The target is a PRC-barrel domain containing protein from an unclassified Haladaptatus, and the sequence here may be just one domain of it. Its binding site combines a surface of beta strands with neighbouring acidic loops and helices.

Target sequence: MQEVTFSDSDVGKRVVDSRGEEIGMVAAVREGVAYINPEPGVFDKLQAKLGWEDQDEETYPLRTGHVDRITDDEIHLGRL

The binder is an antibody Fv, starting from: VH: EVQLVQSGAEVKKPGASVKVSCKASGYTFTKSAIHWVRQAPGQGLEWMGRISPNSGKTNYAQKFQGRVTMTRDTSISTAYMELSRLRSDDTAVYYCARGYLDYWGQGTLVTVSS VL: QSVLTQPPSVSEAPRQRVTISCSGSSSNIGVGAVHWYQQLPGKAPKLLIYYNNNRAAGVSDRFSGSKSGTSASLAISGLQSEDEADYYCAAVDFDINETVFGGGTKLTVL

Folding the sequences together gives this model.
């Protein structure tokens, strides 16, 4: 099983939950961390599960522990 | 349909302040940041800052820190940008834009002249 | 001046293809997304391309975007007179936490 890591090629991918519902877009990758621009309402629904703080930011870090798999077009999260 | 409708053109003297409004419709106002971007005549786009309408938290471009104030009134889905101590090189069209700048207001011309 | 560097102008014949470059750095384009805007004379900017290569709703497939390293490109094929406009790239600079623009490129269709 390959270790999940983020790279610049992941910028612009959609992030989806385990049911395929859109979470947001990867806005940046810095030092191996992906920063997500969430869809409207996603912060309110998932902040605790994703460890997001400070609801006023434009983007929020996605921890690799939440990632199930990365495809060419999408990042699929596991069950939250 | 998402719309951002701005207040009308203003003429100001040096030293005055101006406050431009941006009324949003067609989406949930509190779920996307509002940015302010200006464009002097014949020049490019210049980012001034943004506000999160949910909390009112702001981030100002360093160039405008100390002269710009961005606010909002969530009850009427309206954002405001106030620029103080105006000078002639503040003459520009001022735009509001949403999120990653996917929708823009029509622009507000502010002319600063003696 | 602008943080992102664009050529001041480009020109090309109708029906041909043109590219507009946008050069940034490791603190902006190198780590994040690039968006592209078209500004027709006297109008507000309009989103063309978001998150590097996604076309905005209603934008023709003649417009495409790409990113490599710290640079990005907007390509316009099948040039039409209606494409004459100013074009801007934008990105977030994560060192200063600001949105930064290129200086703009005036496209002329000859």
């Amino acid at each position: 099983m390959q270790e999940v890591t983020f790279s610049d090629s992941d910028v612009g991918k959609r992030v989806v939950d385990s049911r395929g519902e859109e979470i947001g877009m990867v806005a940046a990758v810095r030092e191996g961390v992906a920063y997500i621009n969430p869809e409207p309402g996603v912060f309110d629904k998932l902040q605790a599960k994703l460890g997001w703080e400070d609801q006023d930011e434009e983007t929020y870090p996605l921890r690799t522990g939440h990632v199930d798999r990365i495809t060419d077009d999408e990042i699929h999260l596991g069950r939250l | 349909e998402v719309q951002l409708v701005q207040s009308g053109a203003e003429v100001k003297k040096p030293g005055a302040s101006v406050k431009v409004s941006c009324k949003a419709s067609g989406y949930t106002f509190t779920k996307s940041a509002i940015h302010w971007v200006r464009q002097a005549p014949g020049q490019g786009l210049e980012w001034m800052g943004r506000i999160s309408p949910n909390s009112g938290k702001t981030n100002y471009a360093q160039k405008f820190q100390g002269r710009v104030t961005m606010t909002r009134d969530t009850s009427i889905s309206t954002a405001y940008m106030e620029l103080s101590r105006l000078r002639s090189d503040d003459t520009a069209v001022y735009y509001c834009a949403r999120g990653y700048l996917d929708y823009w207001g029509q622009g507000t011309l502010v002319t600063v002249s003696s | 001046q602008s943080v992102l560097t664009q050529p001041p102008s480009v020109s090309e014949a109708p029906r041909q293809r043109v590219t507009i470059s946008c050069s940034g750095s490791s603190s902006n384009i190198g780590v994040g997304a690039v968006h592209w805007y078209q500004q027709l004379p006297g109008k507000a900017p309009k989103l063309l391309i978001y998150y590097n290569n996604n076309r905005a709703a209603g934008v023709s497939d003649r417009f495409s975007g790409s990113k490599s390293g710290t640079s990005a490109s907007l390509a316009i094929s099948g040039l039409q007179s209606e494409d004459e406009a100013d074009y801007y790239c934008a990105a977030v600079d994560f060192d200063i936490n600001e949105t930064v623009f290129g200086g703009g490129t005036k496209l002329t269709v000859l």

Numbering runs sequentially along each chain. Binder residues are marked heavy or light, and unmarked residues belong to the target. At the start, the light chain lies along the strand from M25 to R30, while the heavy chain meets D44 and the loop around D56. All structures and binding effects here are computed, and however reasonable they look, none has been measured. Each design is built on, and compared with, the best so far, called the incumbent.

Problem: What does light N52V, in CDR-L2, do to the starting design?

Solution: It is predicted to strengthen binding greatly, and becomes the incumbent. The asparagine only grazes V11, whereas valine packs against it. A nonpolar side chain probably covers this greasy spot without the cost of stripping water from an amide.

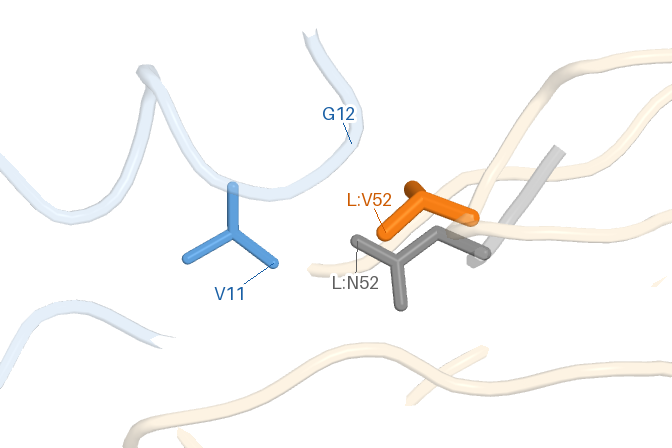
Light N52V beside V11 and G12, with the old side chain gray, the new one orange and target residues blue. Dashes in these pictures mark polar contacts in a single prediction; a bond that most other predictions lack is treated as absent in the text.

Problem: How does light Y51W, one position earlier, fare?

Solution: The mutation is predicted to weaken binding and is dropped. Tyrosine lies on M25, V26 and A27 and hydrogen-bonds to N37. Tryptophan packs on M25, A27 and N37 but gives up V26 and the hydrogen bond, although heavy N54 gains a bond to D56. The larger ring may fit this patch less well.

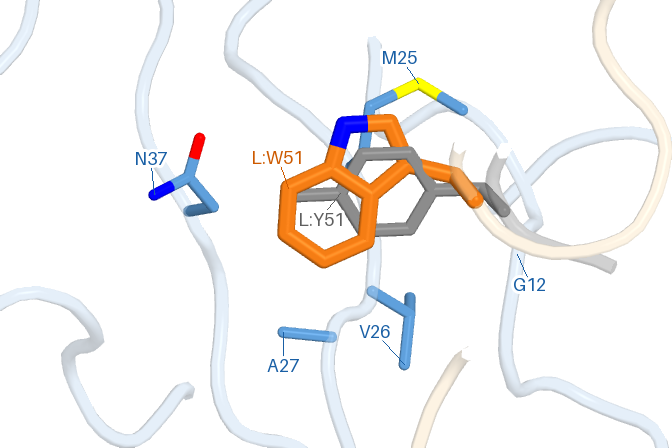
Light Y51W with M25, V26, A27 and N37.

Problem: What follows from combining heavy K31G, light V31T and light V52T?

Solution: Predicted binding is much weaker, so the incumbent stays. Glycine in CDR-H1 forfeits the lysine's salt bridge with D44, and light T52, valine-sized but polar, no longer holds V11. Light T31 keeps its backbone bond to V29 and its packing on R30. The first two changes are the likelier culprits, and a new hydrogen bond from heavy N54 to Q55 does not compensate.

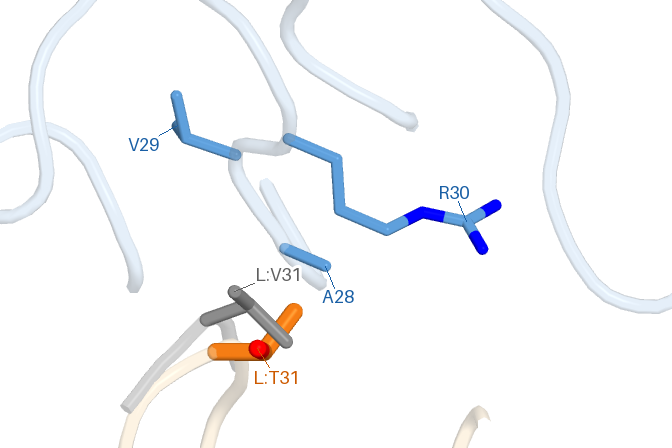
Light V31T with A28, V29 and R30.

Problem: What happens with heavy K31R and light G32A?

Solution: The pair is predicted to strengthen binding, and both mutations are carried forward. Arginine trades the D44 salt bridge for packing on F43 and Q55, which suits its long chain and flat tip. Light A32, like the glycine, only brushes V11, A27 and A28, but its neighbour light A33 now packs on A27. Heavy R50 loses its salt bridge with E58. Neither mutation can be credited alone.

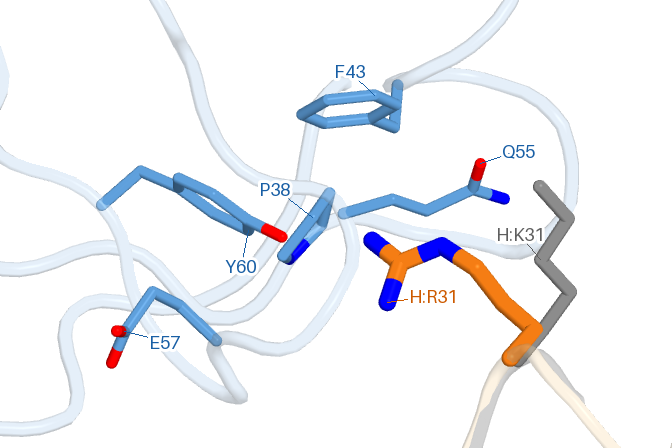
Heavy K31R near F43 and Q55, with the old binder laid onto the new pose.

Problem: How do heavy N54I, light A33L and light F94M compare with the incumbent?

Solution: They are predicted to weaken binding sharply and are discarded. No reliable complex emerges, so only the old contacts can be read. Heavy N54 hydrogen-bonds to D56, light F94 packs on A28 and R30, and light A33 pairs its backbone with A27. Leucine could crowd that close pairing, though any of the mutations might contribute.

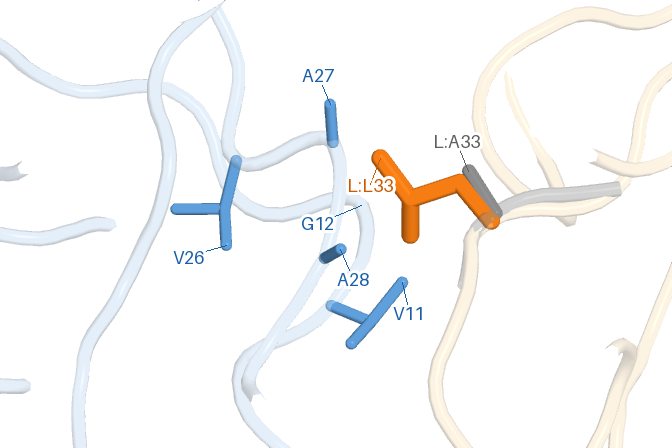
Light A33L near V26, A27 and A28, laid onto the earlier design's pose.

Problem: And heavy R31E with light A33V and light F94E?

Solution: This design is rejected, with far weaker predicted binding. Its placement on the target is uncertain. Glutamate replaces the arginine resting on F43 and Q55, bringing negative charge toward an acidic region. Another glutamate replaces the ring on A28 and R30, while valine adds branching against A27. The blame cannot be divided.

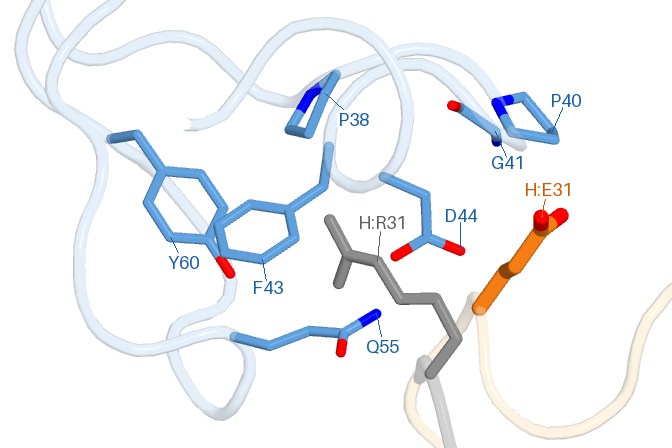
Heavy R31E with F43, D44 and Q55.

Problem: What comes of light V31L, A33W and N54A?

Solution: Together they are predicted to weaken binding severely, and none is kept. The model finds no convincing arrangement. In the incumbent, light V31 and light A33 bond through their backbones to V29 and A27, and light N54 bonds to R14. Alanine cannot make that side-chain bond, and tryptophan may hold the backbones too far apart.

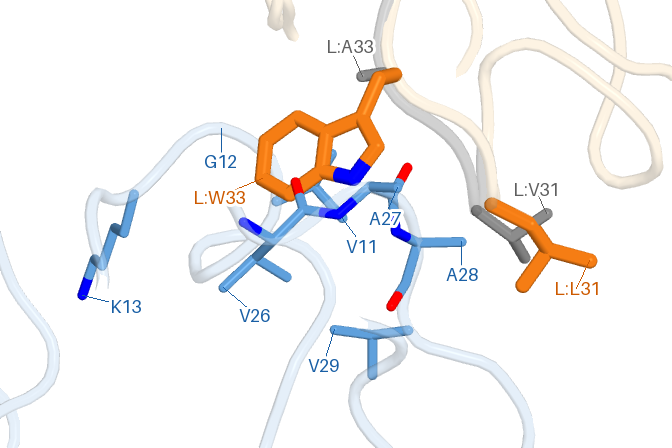
Light V31L and A33W near A27, A28 and V29, laid onto the earlier design's pose.

Problem: Where do light V31T, A32G and F94Y leave binding?

Solution: Predicted binding is about the same, and the incumbent stands. Threonine preserves the contacts with V29 and R30, and tyrosine covers A28 and R30 as phenylalanine does. Glycine remains at the fringe of the contact, while light A33 loses its packing on A27. Similar shapes seem acceptable here, and the methyl group of light A32 appears dispensable.

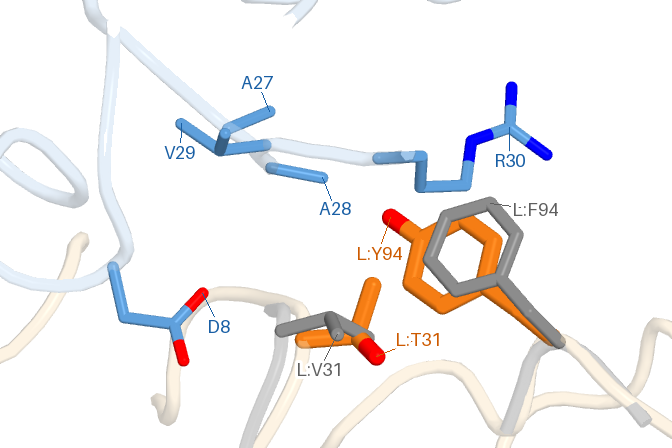
Light V31T and F94Y with A27, A28, V29 and R30.

Problem: What is the effect of light A32Y with light Y51L?

Solution: A steep loss of binding is predicted, so both are set aside. There is no trustworthy structure to inspect. Leucine removes the flat ring covering M25, V26, A27 and N37, and tyrosine puts a rigid ring where alanine just reaches V11, A27 and A28. Either could upset the fit along the strand.

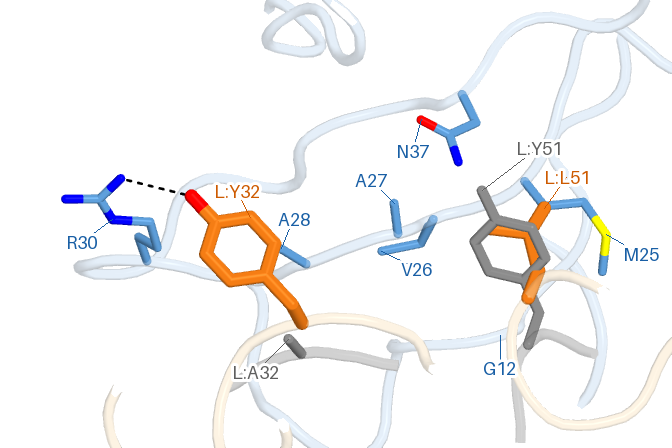
Light Y51L and A32Y with M25, V26, A27, A28 and N37.

Problem: How does light N53D, in CDR-L2, affect the design?

Solution: It is predicted to leave binding essentially unchanged and is not adopted. Asparagine and aspartate both merely skim G12, so the new charge has no evident partner. The framework residue light K67 loses its salt bridge with D8, apparently at little cost.

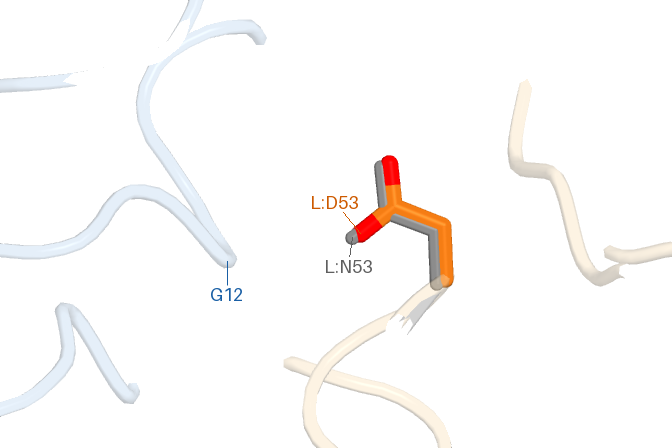
Light N53D beside G12.

Problem: What about heavy S52D together with light N53G?

Solution: This combination is predicted to weaken binding, and the incumbent remains. Heavy S52, in CDR-H2, packs against D56. Aspartate keeps that contact but sets two negative charges side by side, while light G53 gives up a faint touch on G12. Repulsion is the likelier cause, even though heavy R50 regains its salt bridge with E58.

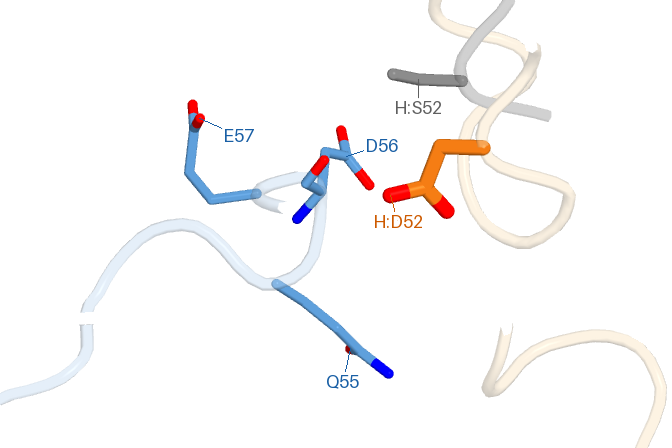
Heavy S52D with Q55, D56 and E57.

Problem: What results from light A33F and F94Q?

Solution: Binding is predicted to fall a long way, and neither is retained. The complex cannot be modelled with confidence. Glutamine removes the aromatic cover on A28 and R30, and phenylalanine needs far more room against A27 than alanine does. Enlarging light A33 is a recurring suspect, though it has not been changed alone.

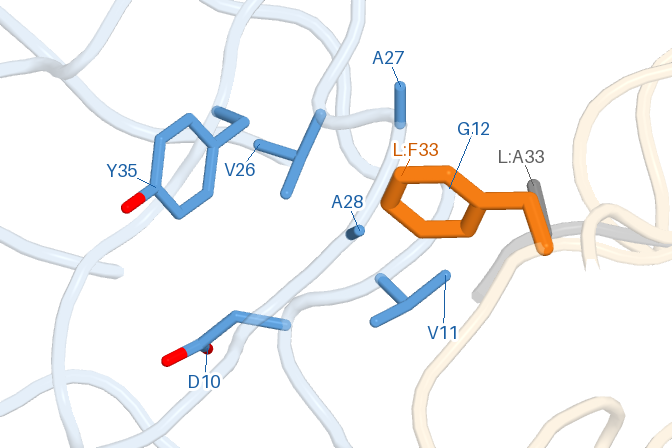
Light A33F near V11, V26 and A27, laid onto the earlier design's pose.

Problem: What does light Y51F do?

Solution: It is predicted to strengthen binding and takes over as incumbent. Phenylalanine keeps all the packing on M25, V26, A27 and N37, but the hydrogen bond to N37 goes, as does the salt bridge from light K67 to D8. The contacts alone do not explain the gain. Perhaps the hydroxyl costs more to bury than its bond repays, which would also make poor fit the likelier trouble with tryptophan.

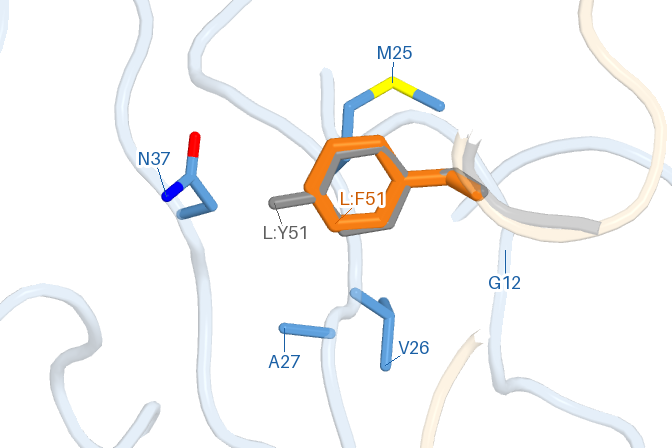
Light Y51F with M25, V26, A27 and N37.

Problem: How do heavy A33F, heavy G99N and light N53K perform?

Solution: Stronger binding is predicted, and all three enter the incumbent. Heavy A33 scarcely reaches E58, whereas phenylalanine spreads across D56, E57 and E58. Heavy position 99, in CDR-H3, goes from grazing E58 to hydrogen-bonding with N37. Light K53 reaches beyond G12 to bond with the backbone of D72 and form a salt bridge with D73, and light K67 recovers its bridge to D8. Each mutation adds a plausible contact, but their shares are unknown.

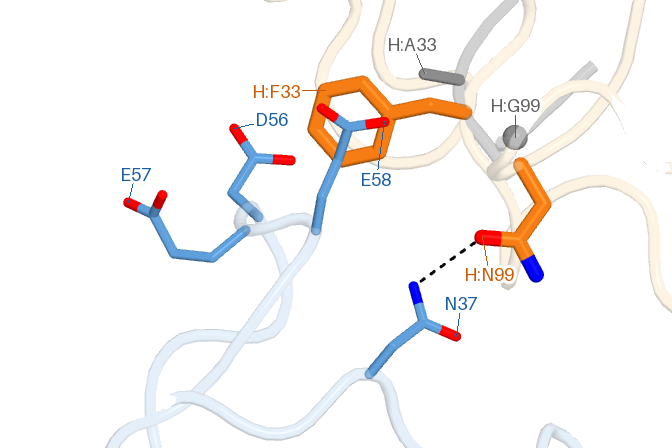
Heavy A33F and G99N with N37, D56, E57 and E58.

Problem: What happens with heavy N54H and light A33M?

Solution: They are predicted to weaken binding drastically and are abandoned. No dependable bound structure results. Heavy N54 is by now only loosely near Q55 and D56, whereas light A33 both bonds to and packs on A27. Methionine is thus the stronger suspect, suggesting that even a flexible side chain lacks room there.

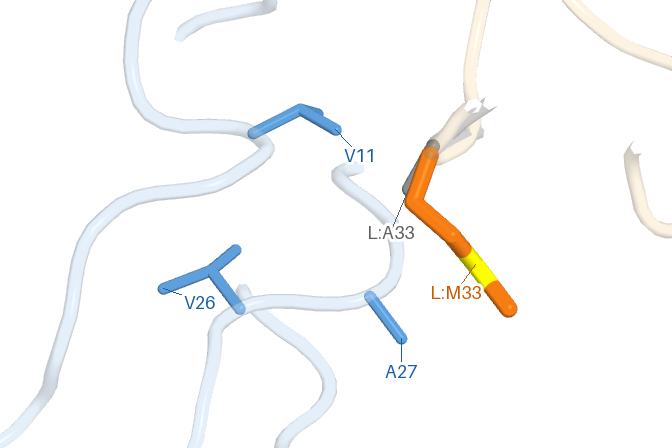
Light A33M with V11, V26 and A27.

Problem: How does heavy R31H compare?

Solution: Predicted binding holds about level, so arginine stays. In this incumbent it packs on F43, hydrogen-bonds to Q55 and forms a salt bridge with D44. Histidine instead packs on P40 and G41 and hydrogen-bonds to D44 and the backbone of G41. One set of packing and polar contacts seems able to replace the other.

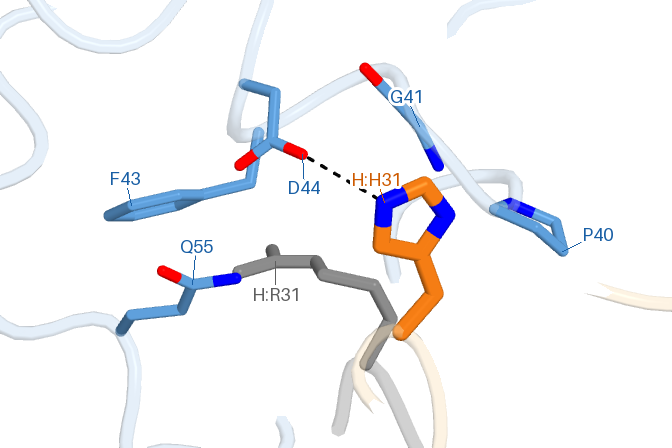
Heavy R31H with P40, G41, F43, D44 and Q55.

Problem: What follows from heavy H35L, light G30D and light A32S?

Solution: The set is predicted to weaken binding and is not carried forward. Leucine loses the histidine's hydrogen bond to E58. Light D30 brings a like charge close to D8, and the bridge from light K67 to D8 disappears. Serine makes the same marginal contacts as alanine, while heavy R31 shifts from F43 to G41. The lost bond and the repulsion are both plausible causes.

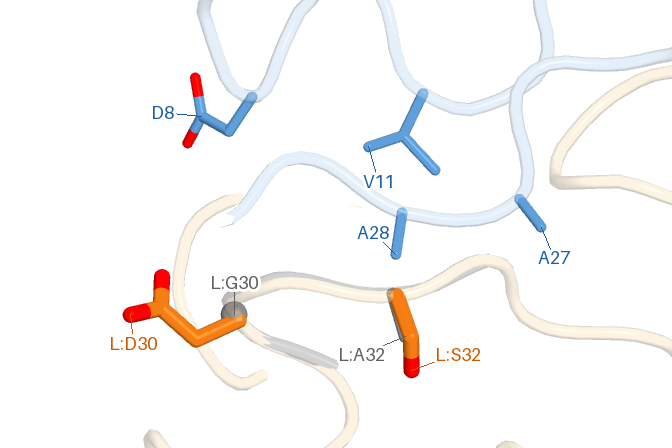
Light A32S and G30D with D8, V11, A27 and A28.

Problem: What does light A32M change?

Solution: It is predicted to make little difference to binding, and the incumbent holds. Methionine packs on A28, which alanine only brushes, but light F94 loses its own contact with A28 and heavy R31 leaves F43. Packing seems to be exchanged with no net gain.

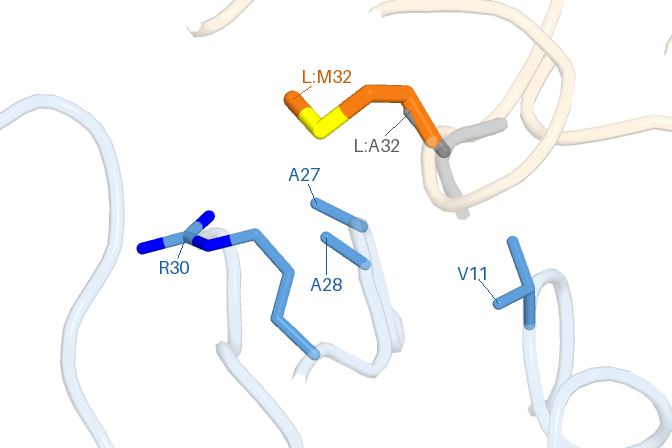
Light A32M with V11, A27, A28 and R30.

The best design overall carries heavy K31R, A33F and G99N with light G32A, Y51F, N52V and N53K. It has a confidently modelled interface and is predicted to bind far more strongly than the start.

Its sequence is: VH: EVQLVQSGAEVKKPGASVKVSCKASGYTFTRSFIHWVRQAPGQGLEWMGRISPNSGKTNYAQKFQGRVTMTRDTSISTAYMELSRLRSDDTAVYYCARNYLDYWGQGTLVTVSS VL: QSVLTQPPSVSEAPRQRVTISCSGSSSNIGVAAVHWYQQLPGKAPKLLIYFVKNRAAGVSDRFSGSKSGTSASLAISGLQSEDEADYYCAAVDFDINETVFGGGTKLTVL

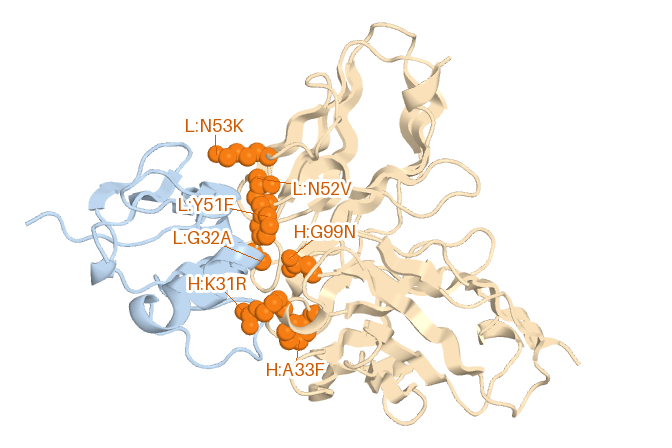
The whole final complex, with the target pale blue, the binder pale orange and side chains that differ from the start as orange spheres.

Along the target's strands, the predictions favor close backbone pairing and well-fitted nonpolar side chains. The clearest cases, each isolated by a single mutation, are valine at light 52 against V11 and phenylalanine at light 51, in preference to tyrosine or tryptophan, over M25 to A27. Light 31 and 33 anchor the backbone to V29 and A27, with valine or threonine at the former and alanine at the latter. Light 94 suits an aromatic ring on A28 and R30, while light 32 accepts glycine, alanine or methionine.

Around the acidic rim, the predictions favor positive charges and hydrogen-bond donors: arginine or histidine at heavy 31 near D44, serines at heavy 52 and 55 for D56, and heavy H35 and R50 for E58. Phenylalanine at heavy 33, asparagine at heavy 99 and lysine at light 53 are supported as a group. The changes to avoid, inferred from combined mutations, are enlarging light A33 and placing acidic side chains beside D8, D44 or D56.